A protein surface that mixes aliphatic side chains, charged groups and exposed backbone poses a problem for any partner: how to cover the nonpolar parts without stripping water from polar groups and leaving them unpaired. An antibody Fv faced such a site, spread over helix, strand and loop, on an acetolactate synthase sequence from Thiotrichales.

Target: MQQKIYFISMTTENALSVLQRISSIFSRHRINIEQMNVFETANKGVSHFSLVLHSNDEKIQKVVRQLAKVIEVIDIQISNSMPITTEEATNKESLKVA

Starting Fv: VH: EVQLVESGGGLVQPGGSLRLSCAASGFKLRLRDMNWVRQAPGKGLEWVGQIGSTSKGSTTHYAESVKGRFTISRDDSKNSLYLQMNSLKTEDTAVYYCARLSRLASDEAYWGQGTTVTVSS VL: DIVMTQTPLSLSVTPGQPASISCKSSQSLLLLFGFSALNWVLQKPGQSPQRLIYEASFRDSGVPDRFSGSGSGTDFTLKISRVEAEDVGVYYCMQSRELFTFGQGTKLEIK

Modelled complex:
């Protein structure tokens, strides 16, 4: 019910249909992707995904379990946003999953 | 189909060296964190060390009992993992497994068949 | 650093009867976002280890539903609702919060 902002960072091997399979996973859990950025890293053939979502811990756990099954996914990191104070400080906490 | 096949075990005297190999098929070793786990005769499992994926800089970590004596490496062109064991002790006698262990999430875990190292006079 | 303690270390069970194995960790295995860094591994006689349970309670593919894991924080339990002959072996809990550490193992035998 209560939603939070989540940031998911992923490193993937480039392959056809990786983007489609990733987006299908979020769709199946009824999570709308607010923002997604994808770019190739300094390692040729390896891409970085940066996603911003509104969700809850239960749905995020389920999605991450499914993302970890995608063979091209190398690394997954999750953080959630804390309200940013007027001092520019951020209290993000993150968890490396894969 | 994922397979991990260890080799290179044998009999060695205390103070000696041995290099174990693990040939992987069905996935790219460079994309996964890889581990060595050992089991002394009649004893339980003991984690030995890990080499991280290329995206994590291929960093290595070791159990205190082997730190400074064992070195993990990977040859991406041969899709093979290695354990260089130096200054061997009788307590290093064990079956050595290479393993793909998951930290979290449902990423599948895989173990090799094991290779036996005996350190004895 | 994280010590894993299993009880009992040996268990003899009549076929069809339940079995229960306890695992305690020296530090909490509860992580951000509600993940638990606790796994159960089975080594059958003469075989390599295989993972049964990840994240304290999730069965790996192909693991019968008579196996169930529970617990959170520092206290975890593996239950087998009806032990079968093929369940014999040594069961290890394994923490995955900081690298990996195994419990001592619990040997399950049929009597």
């Amino acid at each position: 019910m209560q939603q939070k902002i989540y940031f998911i960072s992923m490193t993937t091997e480039n392959a056809l249909s990786v983007l489609q399979r990733i987006s299908s996973i979020f769709s199946r859990h009824r999570i709308n992707i607010e923002q997604m950025n994808v770019f190739e890293t300094a390692n040729k053939g390896v891409s970085h995904f940066s996603l911003v979502l509104h969700s809850n811990d239960e749905k995020i756990q389920k999605v991450v379990r499914q993302l970890a099954k995608v063979i091209e996914v190398i690394d997954i990191q999750i953080s959630n946003s804390m309200p940013i104070t007027t001092e520019e400080a951020t209290n993000k906490e993150s968890l490396k999953v894969a | 189909e994922v397979q991990l096949v260890e080799s290179g075990g044998g009999l060695v005297q205390p103070g000696g060296s041995l290099r174990l190999s693990c040939a992987a098929s069905g996935f790219k070793l460079r994309l996964r964190d890889m581990n060595w786990v050992r089991q002394a005769p009649g004893k339980g499992l003991e984690w030995v060390g890990q080499i991280g994926s290329t995206s994590k800089g291929s960093t290595t970590h070791y159990a205190e009992s082997v730190k400074g004596r064992f070195t993990i490496s990977r040859d991406d062109s041969k899709n093979s993992l290695y354990l260089q064991m130096n200054s061997l002790k009788t307590e290093d006698t064990a079956v050595y497994y290479c393993a793909r262990l998951s930290r979290l999430a449902s990423d599948e875990a895989y173990w090799g068949q094991g290779t036996t190292v005996t350190v004895s006079s | 650093d994280i010590v894993m303690t299993q009880t009992p270390l040996s268990l003899s069970v009549t076929p069809g009867q339940p079995a229960s194995i306890s695992c305690k960790s020296s530090q909490s295995l509860l992580l951000l976002f509600g993940f638990s860094a606790l796994n159960w591994v089975l080594q059958k006689p003469g075989q390599s280890p295989q993972r049964l349970i990840y994240e304290a309670s999730f069965r790996d593919s192909g693991v019968p539903d008579r196996f169930s894991g529970s617990g959170s924080g520092t206290d975890f339990t593996l239950k087998i609702s009806r032990v079968e002959a093929e369940d014999v072996g040594v069961y290890y809990c394994m923490q995955s919060r900081e690298l990996f550490t195994f419990g001592q193992g619990t040997k399950l035998e049929i009597k």

All structures and binding effects here were computed, not measured, and may be mistaken. Antibody residues carry the label VH or VL, and unlabelled residues belong to the target. Numbering is sequential along each chain and follows no antibody scheme.

## Mutant 1

VH L104Y enlarged a CDR-H3 leucine that lay against L95 and V97, while VL G34S altered a glycine that grazed Q61. What the pair did, basically, was reduce predicted binding sharply. No reliable pose emerged, so the contacts offered no explanation, and the starting design was retained.

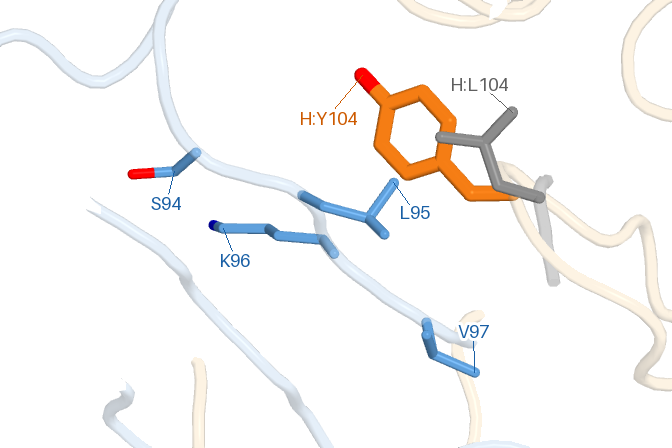
VH L104Y near target S94, L95, K96 and V97, with the old side chain gray, the new one orange and the target residues blue. Only one of the repeated predictions is pictured each time, with dashes for its possible hydrogen bonds; the text goes by what most predictions agree on, which may be fewer bonds.

## Mutant 2

VH S55F changed a serine at the edge of I74 and D75, and VL F35T replaced a ring seated against Q61, V64, I78 and L95. If both were made, the prediction ran, binding would be severely compromised. The complex could not be modelled with confidence. Loss of the ring was a plausible cause, though not separable from the added bulk in VH.

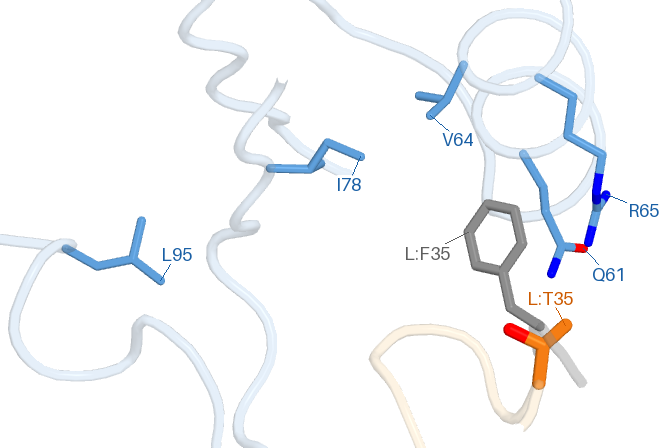
VL F35T with target Q61, V64, R65, I78 and L95.

## Mutant 3

VH R32I removed a CDR-H1 arginine that hydrogen-bonded to the backbone of V73. Once it was introduced, the modelled interaction weakened greatly. No dependable structure resulted, but an isoleucine side chain cannot donate a hydrogen bond, which suggested that a polar anchor had been lost.

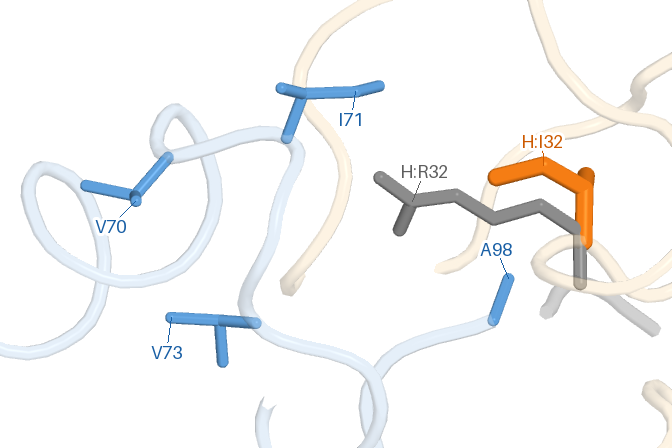
VH R32I beside target V70, I71, V73 and A98.

## Mutant 4

VH S55T and VH D107F replaced two marginal contacts, the serine's with I74 and D75 and the aspartate's with A68. Their effect was a large boost in predicted binding, and this became the best design so far.

VH F107 nestled among A68, V73, I74, I76, V97 and A98, whereas VH T55 only brushed T11 and N43. VH K56 lost its close approach to the like-charged K96, and VH R103 its hydrogen bond to that residue's backbone. Trading a carboxylate for a ring in a nonpolar hollow probably contributed, although neither replacement was tested alone.

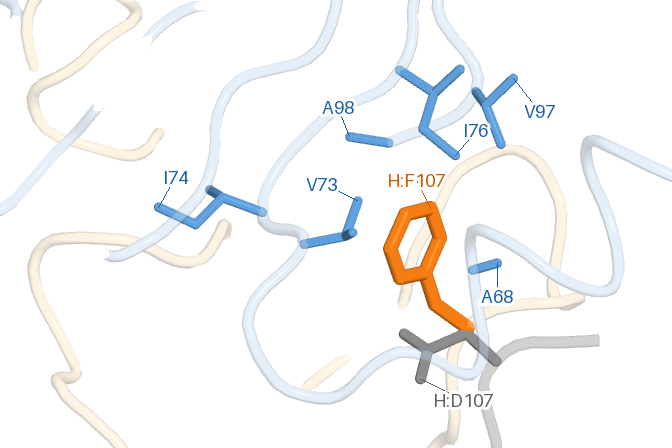
VH D107F among target A68, V73, I74, I76, V97 and A98.

## Mutant 5

VH R103S and VH L104P changed residues whose backbones hydrogen-bonded to those of A98 and V97, respectively; the leucine also rested on V97. With both made, binding was expected to suffer. The new residues kept only glancing contacts, and VH K56 again neared K96. Proline lacks an amide hydrogen and may have disrupted the backbone pairing, but the serine's share was unknown.

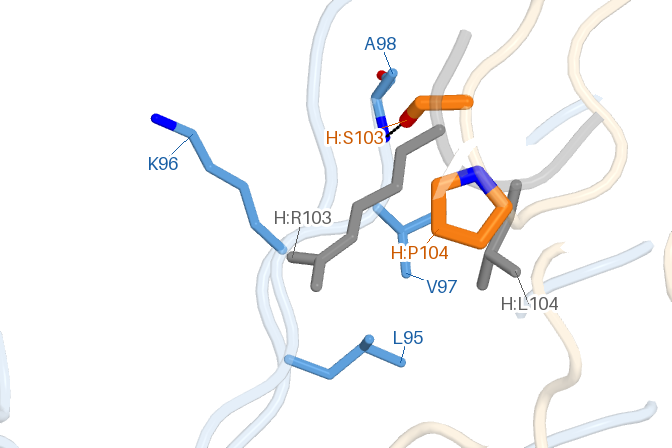
VH R103S and VH L104P along target L95 to A98.

## Mutant 6

VH S53G trimmed a serine with no persistent target contact, and VL F58Q replaced a ring lying against R65. Once they were introduced, the computed interaction strengthened, and both were carried forward. VL Q58 still lay against R65, now joined by the framework residue VL Y54. A polar neighbour may have suited the arginine, or the glycine may have relaxed CDR-H2.

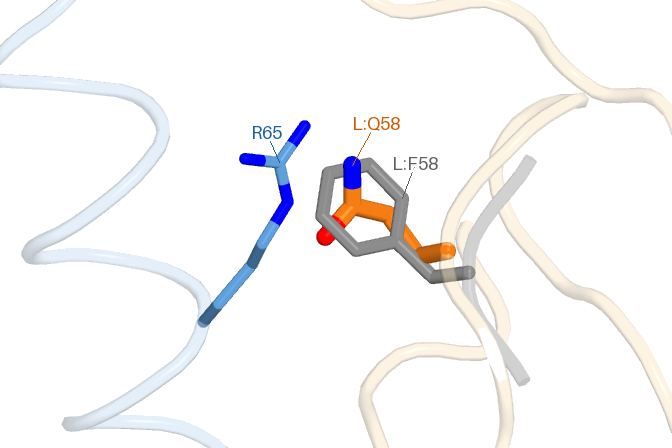
VL F58Q next to target R65.

## Mutant 7

VH K28H replaced a lysine salt-bridged to E13, and VH S106W a serine resting on R65. What they did was lower predicted binding relative to mutant 6. The histidine made a hydrogen bond to E13, and the tryptophan reached V64, I76, I78 and L95, but VH L104 lost its hold on V97. The new burial apparently failed to repay the lost ion pair and the rearranged loop contacts.

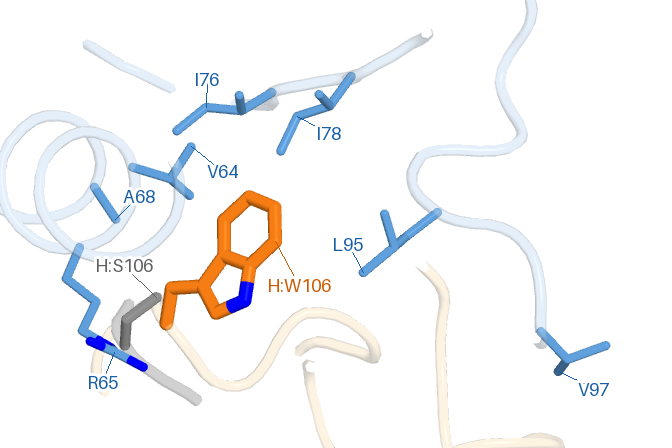
VH S106W with target V64, R65, A68, I76, I78, L95 and V97.

## Mutant 8

VH R103T and VL G34A altered light contacts, the arginine's with L95 through A98 and the glycine's with D57 and Q61. If both were made, binding would probably be impaired, according to the model. VL A34 gained a backbone hydrogen bond to Q61, but VH L104 lost its bond to V97, and VL L32 left L95. These indirect losses may have outweighed the gain.

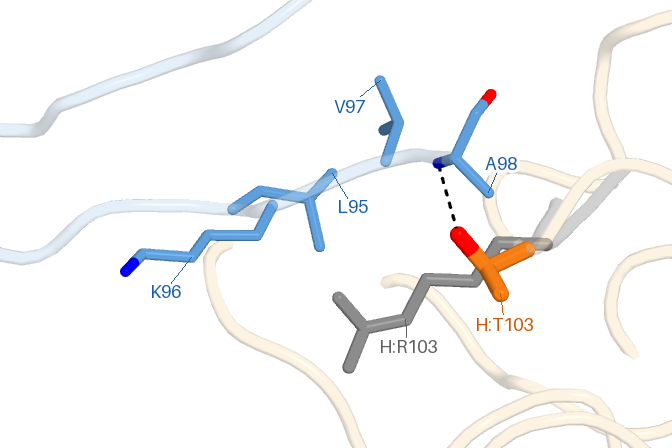
VH R103T along target L95 to A98.

## Mutant 9

VH L104G removed the leucine that covered L95 and V97, and VL F35R replaced the ring against Q61, V64, I78 and L95. With these in place, the predicted interaction weakened drastically. The glycine made no lasting contact, and the arginine retained only Q61. Hydrophobic cover was lost at two places, either of which could have accounted for the decline.

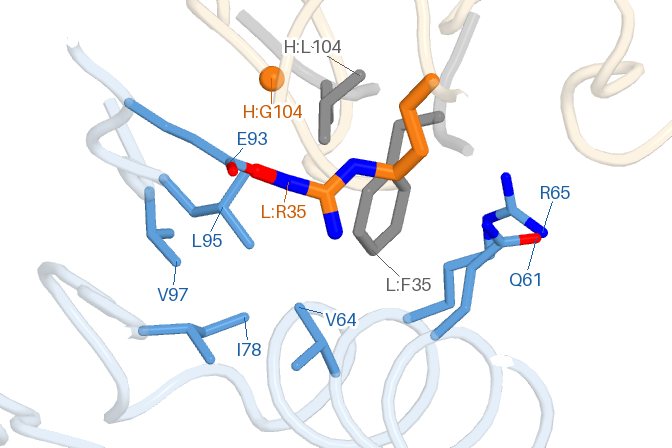
VL F35R and VH L104G with target Q61, V64, I78, L95 and V97.

## Mutant 10

VH L104F alone replaced the leucine that touched L95 and V97 and paired with the V97 backbone. The result was a reduction in predicted binding. The phenylalanine settled on V64 and I76 instead, and the backbone bond disappeared, although VH R103 gained a salt bridge to E93. Hydrophobicity alone seemed insufficient here; leucine's shape probably kept the loop aligned with the target.

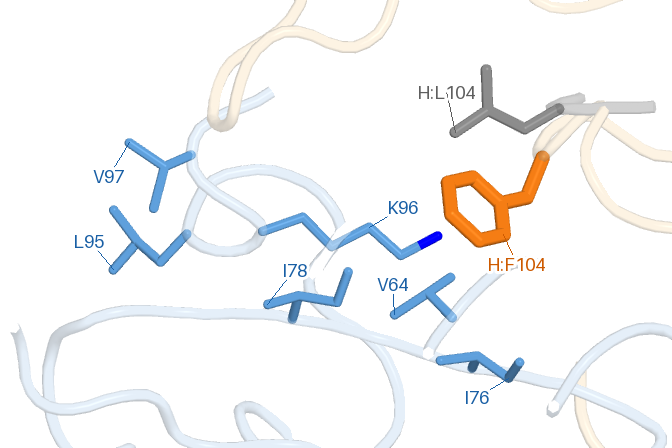
VH L104F with target V64, I76, I78, L95, K96 and V97.

## Mutant 11

VL E55Q neutralized a glutamate that lay against R65 and formed a salt bridge with it. Were this replacement made, binding would be expected to weaken. Glutamine preserved the packing and hydrogen-bonded to R65. Because the two side chains are nearly the same size, the comparison pointed to charge as the useful property.

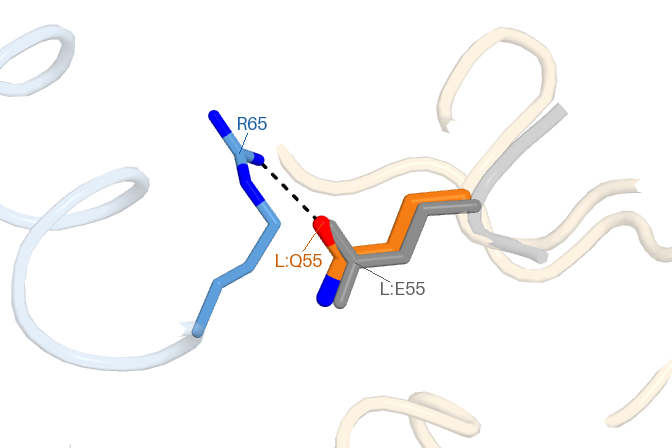
VL E55Q facing target R65.

## Mutant 12

VH S106G removed the small side chain resting on R65. Once it was introduced, the modelled interaction grew stronger, and this mutant succeeded mutant 6 as the best design so far.

The glycine merely skimmed A68, but VH A105 now met V64, and VH K56 formed a salt bridge with D75. VH F107 gave up I74 and V97, and VL E55 lost its packing on R65 while keeping the ion pair. The benefit was probably indirect, with a more pliable CDR-H3 allowing other residues to settle.

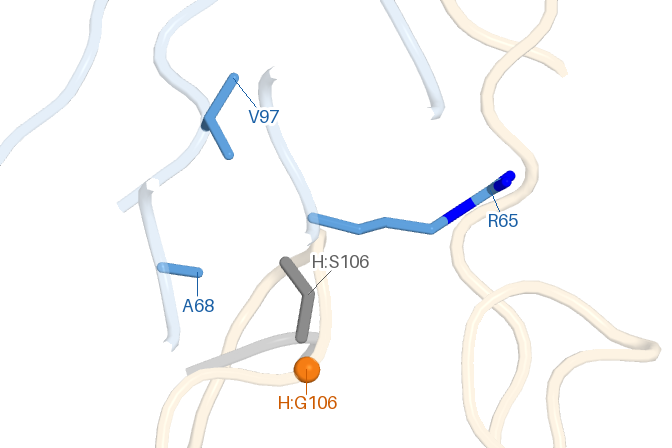
VH S106G near target R65, A68 and V97.

## Mutant 13

VL F35H put a smaller, more polar ring in place of the one against Q61, V64, I78 and L95. What this did was cut predicted binding steeply. Histidine, like arginine earlier, touched only Q61, and VH T55 and VH K56 lost their bonds to D75. The three aliphatic target residues appeared to need a broad nonpolar face, which aromaticity alone did not supply.

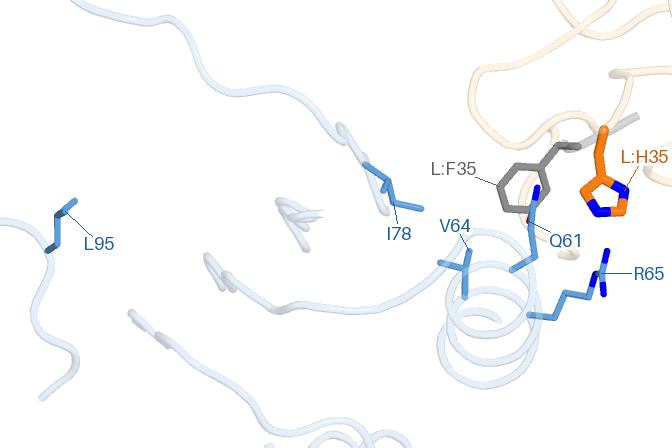
VL F35H with target Q61, V64, R65, I78 and L95.

## Mutant 14

VL L32P replaced a CDR-L1 leucine lying along E93, S94 and L95. If it were made, the calculation suggested, binding would be essentially untouched, and it was not carried forward. Proline kept E93 and L95, while VL F33 picked up E93 and S94 and released D57, perhaps compensating for the shorter side chain.

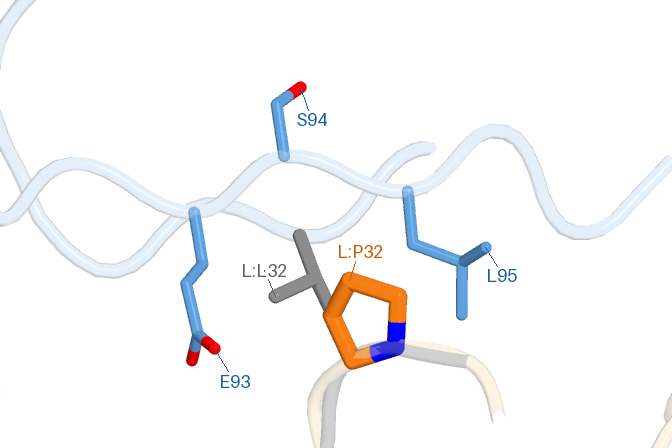
VL L32P along target E93, S94 and L95.

## Mutant 15

VL L31T and VL L32V changed adjacent leucines, the first touching L95 and the second E93 through L95. Once both were present, the computed interaction weakened markedly. Threonine still met L95, but valine reached only E93, and VH hydrogen bonds to D75, K96 and A98 vanished. Two shorter, β-branched residues may have supported the target's terminal loop less well; their separate effects were unresolved.

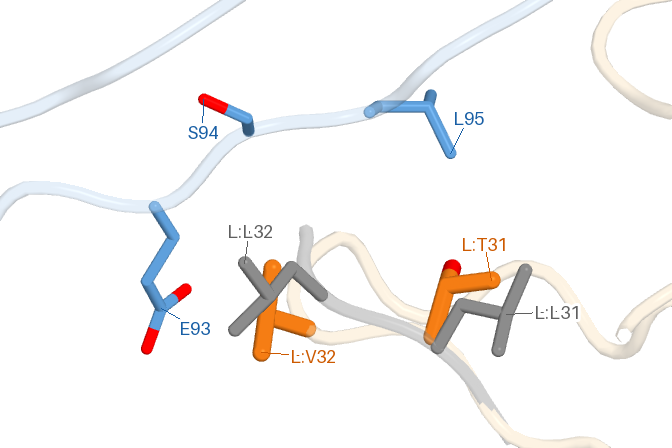
VL L31T and VL L32V beside target E93, S94 and L95.

## Mutant 16

VH R32N shortened the arginine, which by now hydrogen-bonded to the backbones of I71 and V73 and leaned on I74. Its effect was a large drop in predicted binding. Asparagine held no stable contact, and VH T55 lost its bond to D75. Taken with the isoleucine mutant, this implied that the position needed both reach and hydrogen-bond donors.

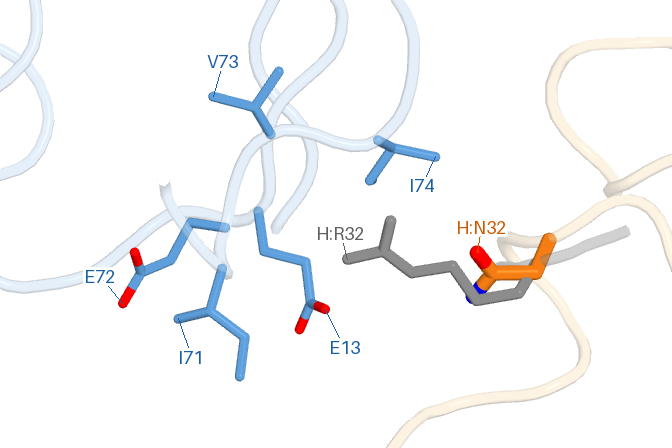
VH R32N with target E13, I71, E72, V73 and I74.

## Preferences of the site

Mutant 12 was the best design overall, with predicted binding far better than that of the starting Fv. It carried VH S53G, VH S55T, VH S106G, VH D107F and VL F58Q.

Final Fv: VH: EVQLVESGGGLVQPGGSLRLSCAASGFKLRLRDMNWVRQAPGKGLEWVGQIGGTTKGSTTHYAESVKGRFTISRDDSKNSLYLQMNSLKTEDTAVYYCARLSRLAGFEAYWGQGTTVTVSS VL: DIVMTQTPLSLSVTPGQPASISCKSSQSLLLLFGFSALNWVLQKPGQSPQRLIYEASQRDSGVPDRFSGSGSGTDFTLKISRVEAEDVGVYYCMQSRELFTFGQGTKLEIK

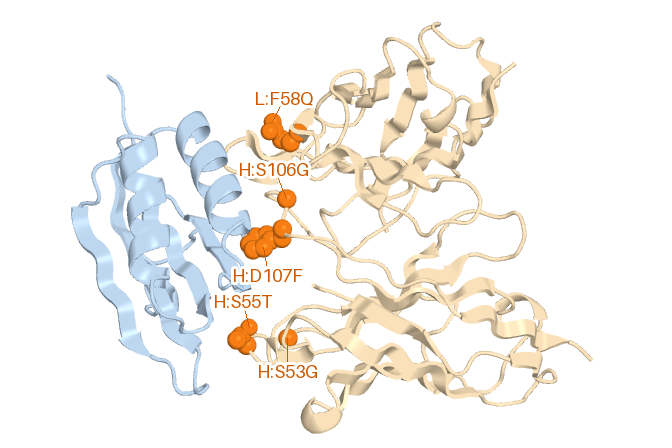
The whole final complex, with the target pale blue, the Fv pale orange and the side chains that differ from the start as orange spheres.

The predictions favored a nonpolar core of well-matched shapes: phenylalanine at VH 107 against A68, V73 and I76, phenylalanine at VL 35 against V64, I78 and L95, and leucine at VH 104, with its backbone paired to V97. VL F33 made broad contacts but was never varied. Leucines at VL 31 and VL 32 completed the cover of L95, with proline tolerated at the latter.

Around this core, they favored arginine at VH 32 to reach the target backbone, a negative charge at VL 55 opposite R65, glycine at VH 106 and, less certainly, lysine at VH 28 opposite E13. They argued against polar residues at VL 35, shorter side chains at VH 32, shortening both CDR-L1 leucines at VL 31 and VL 32 together, and CDR-H3 bulk that bought new contacts at the expense of backbone pairing with V97.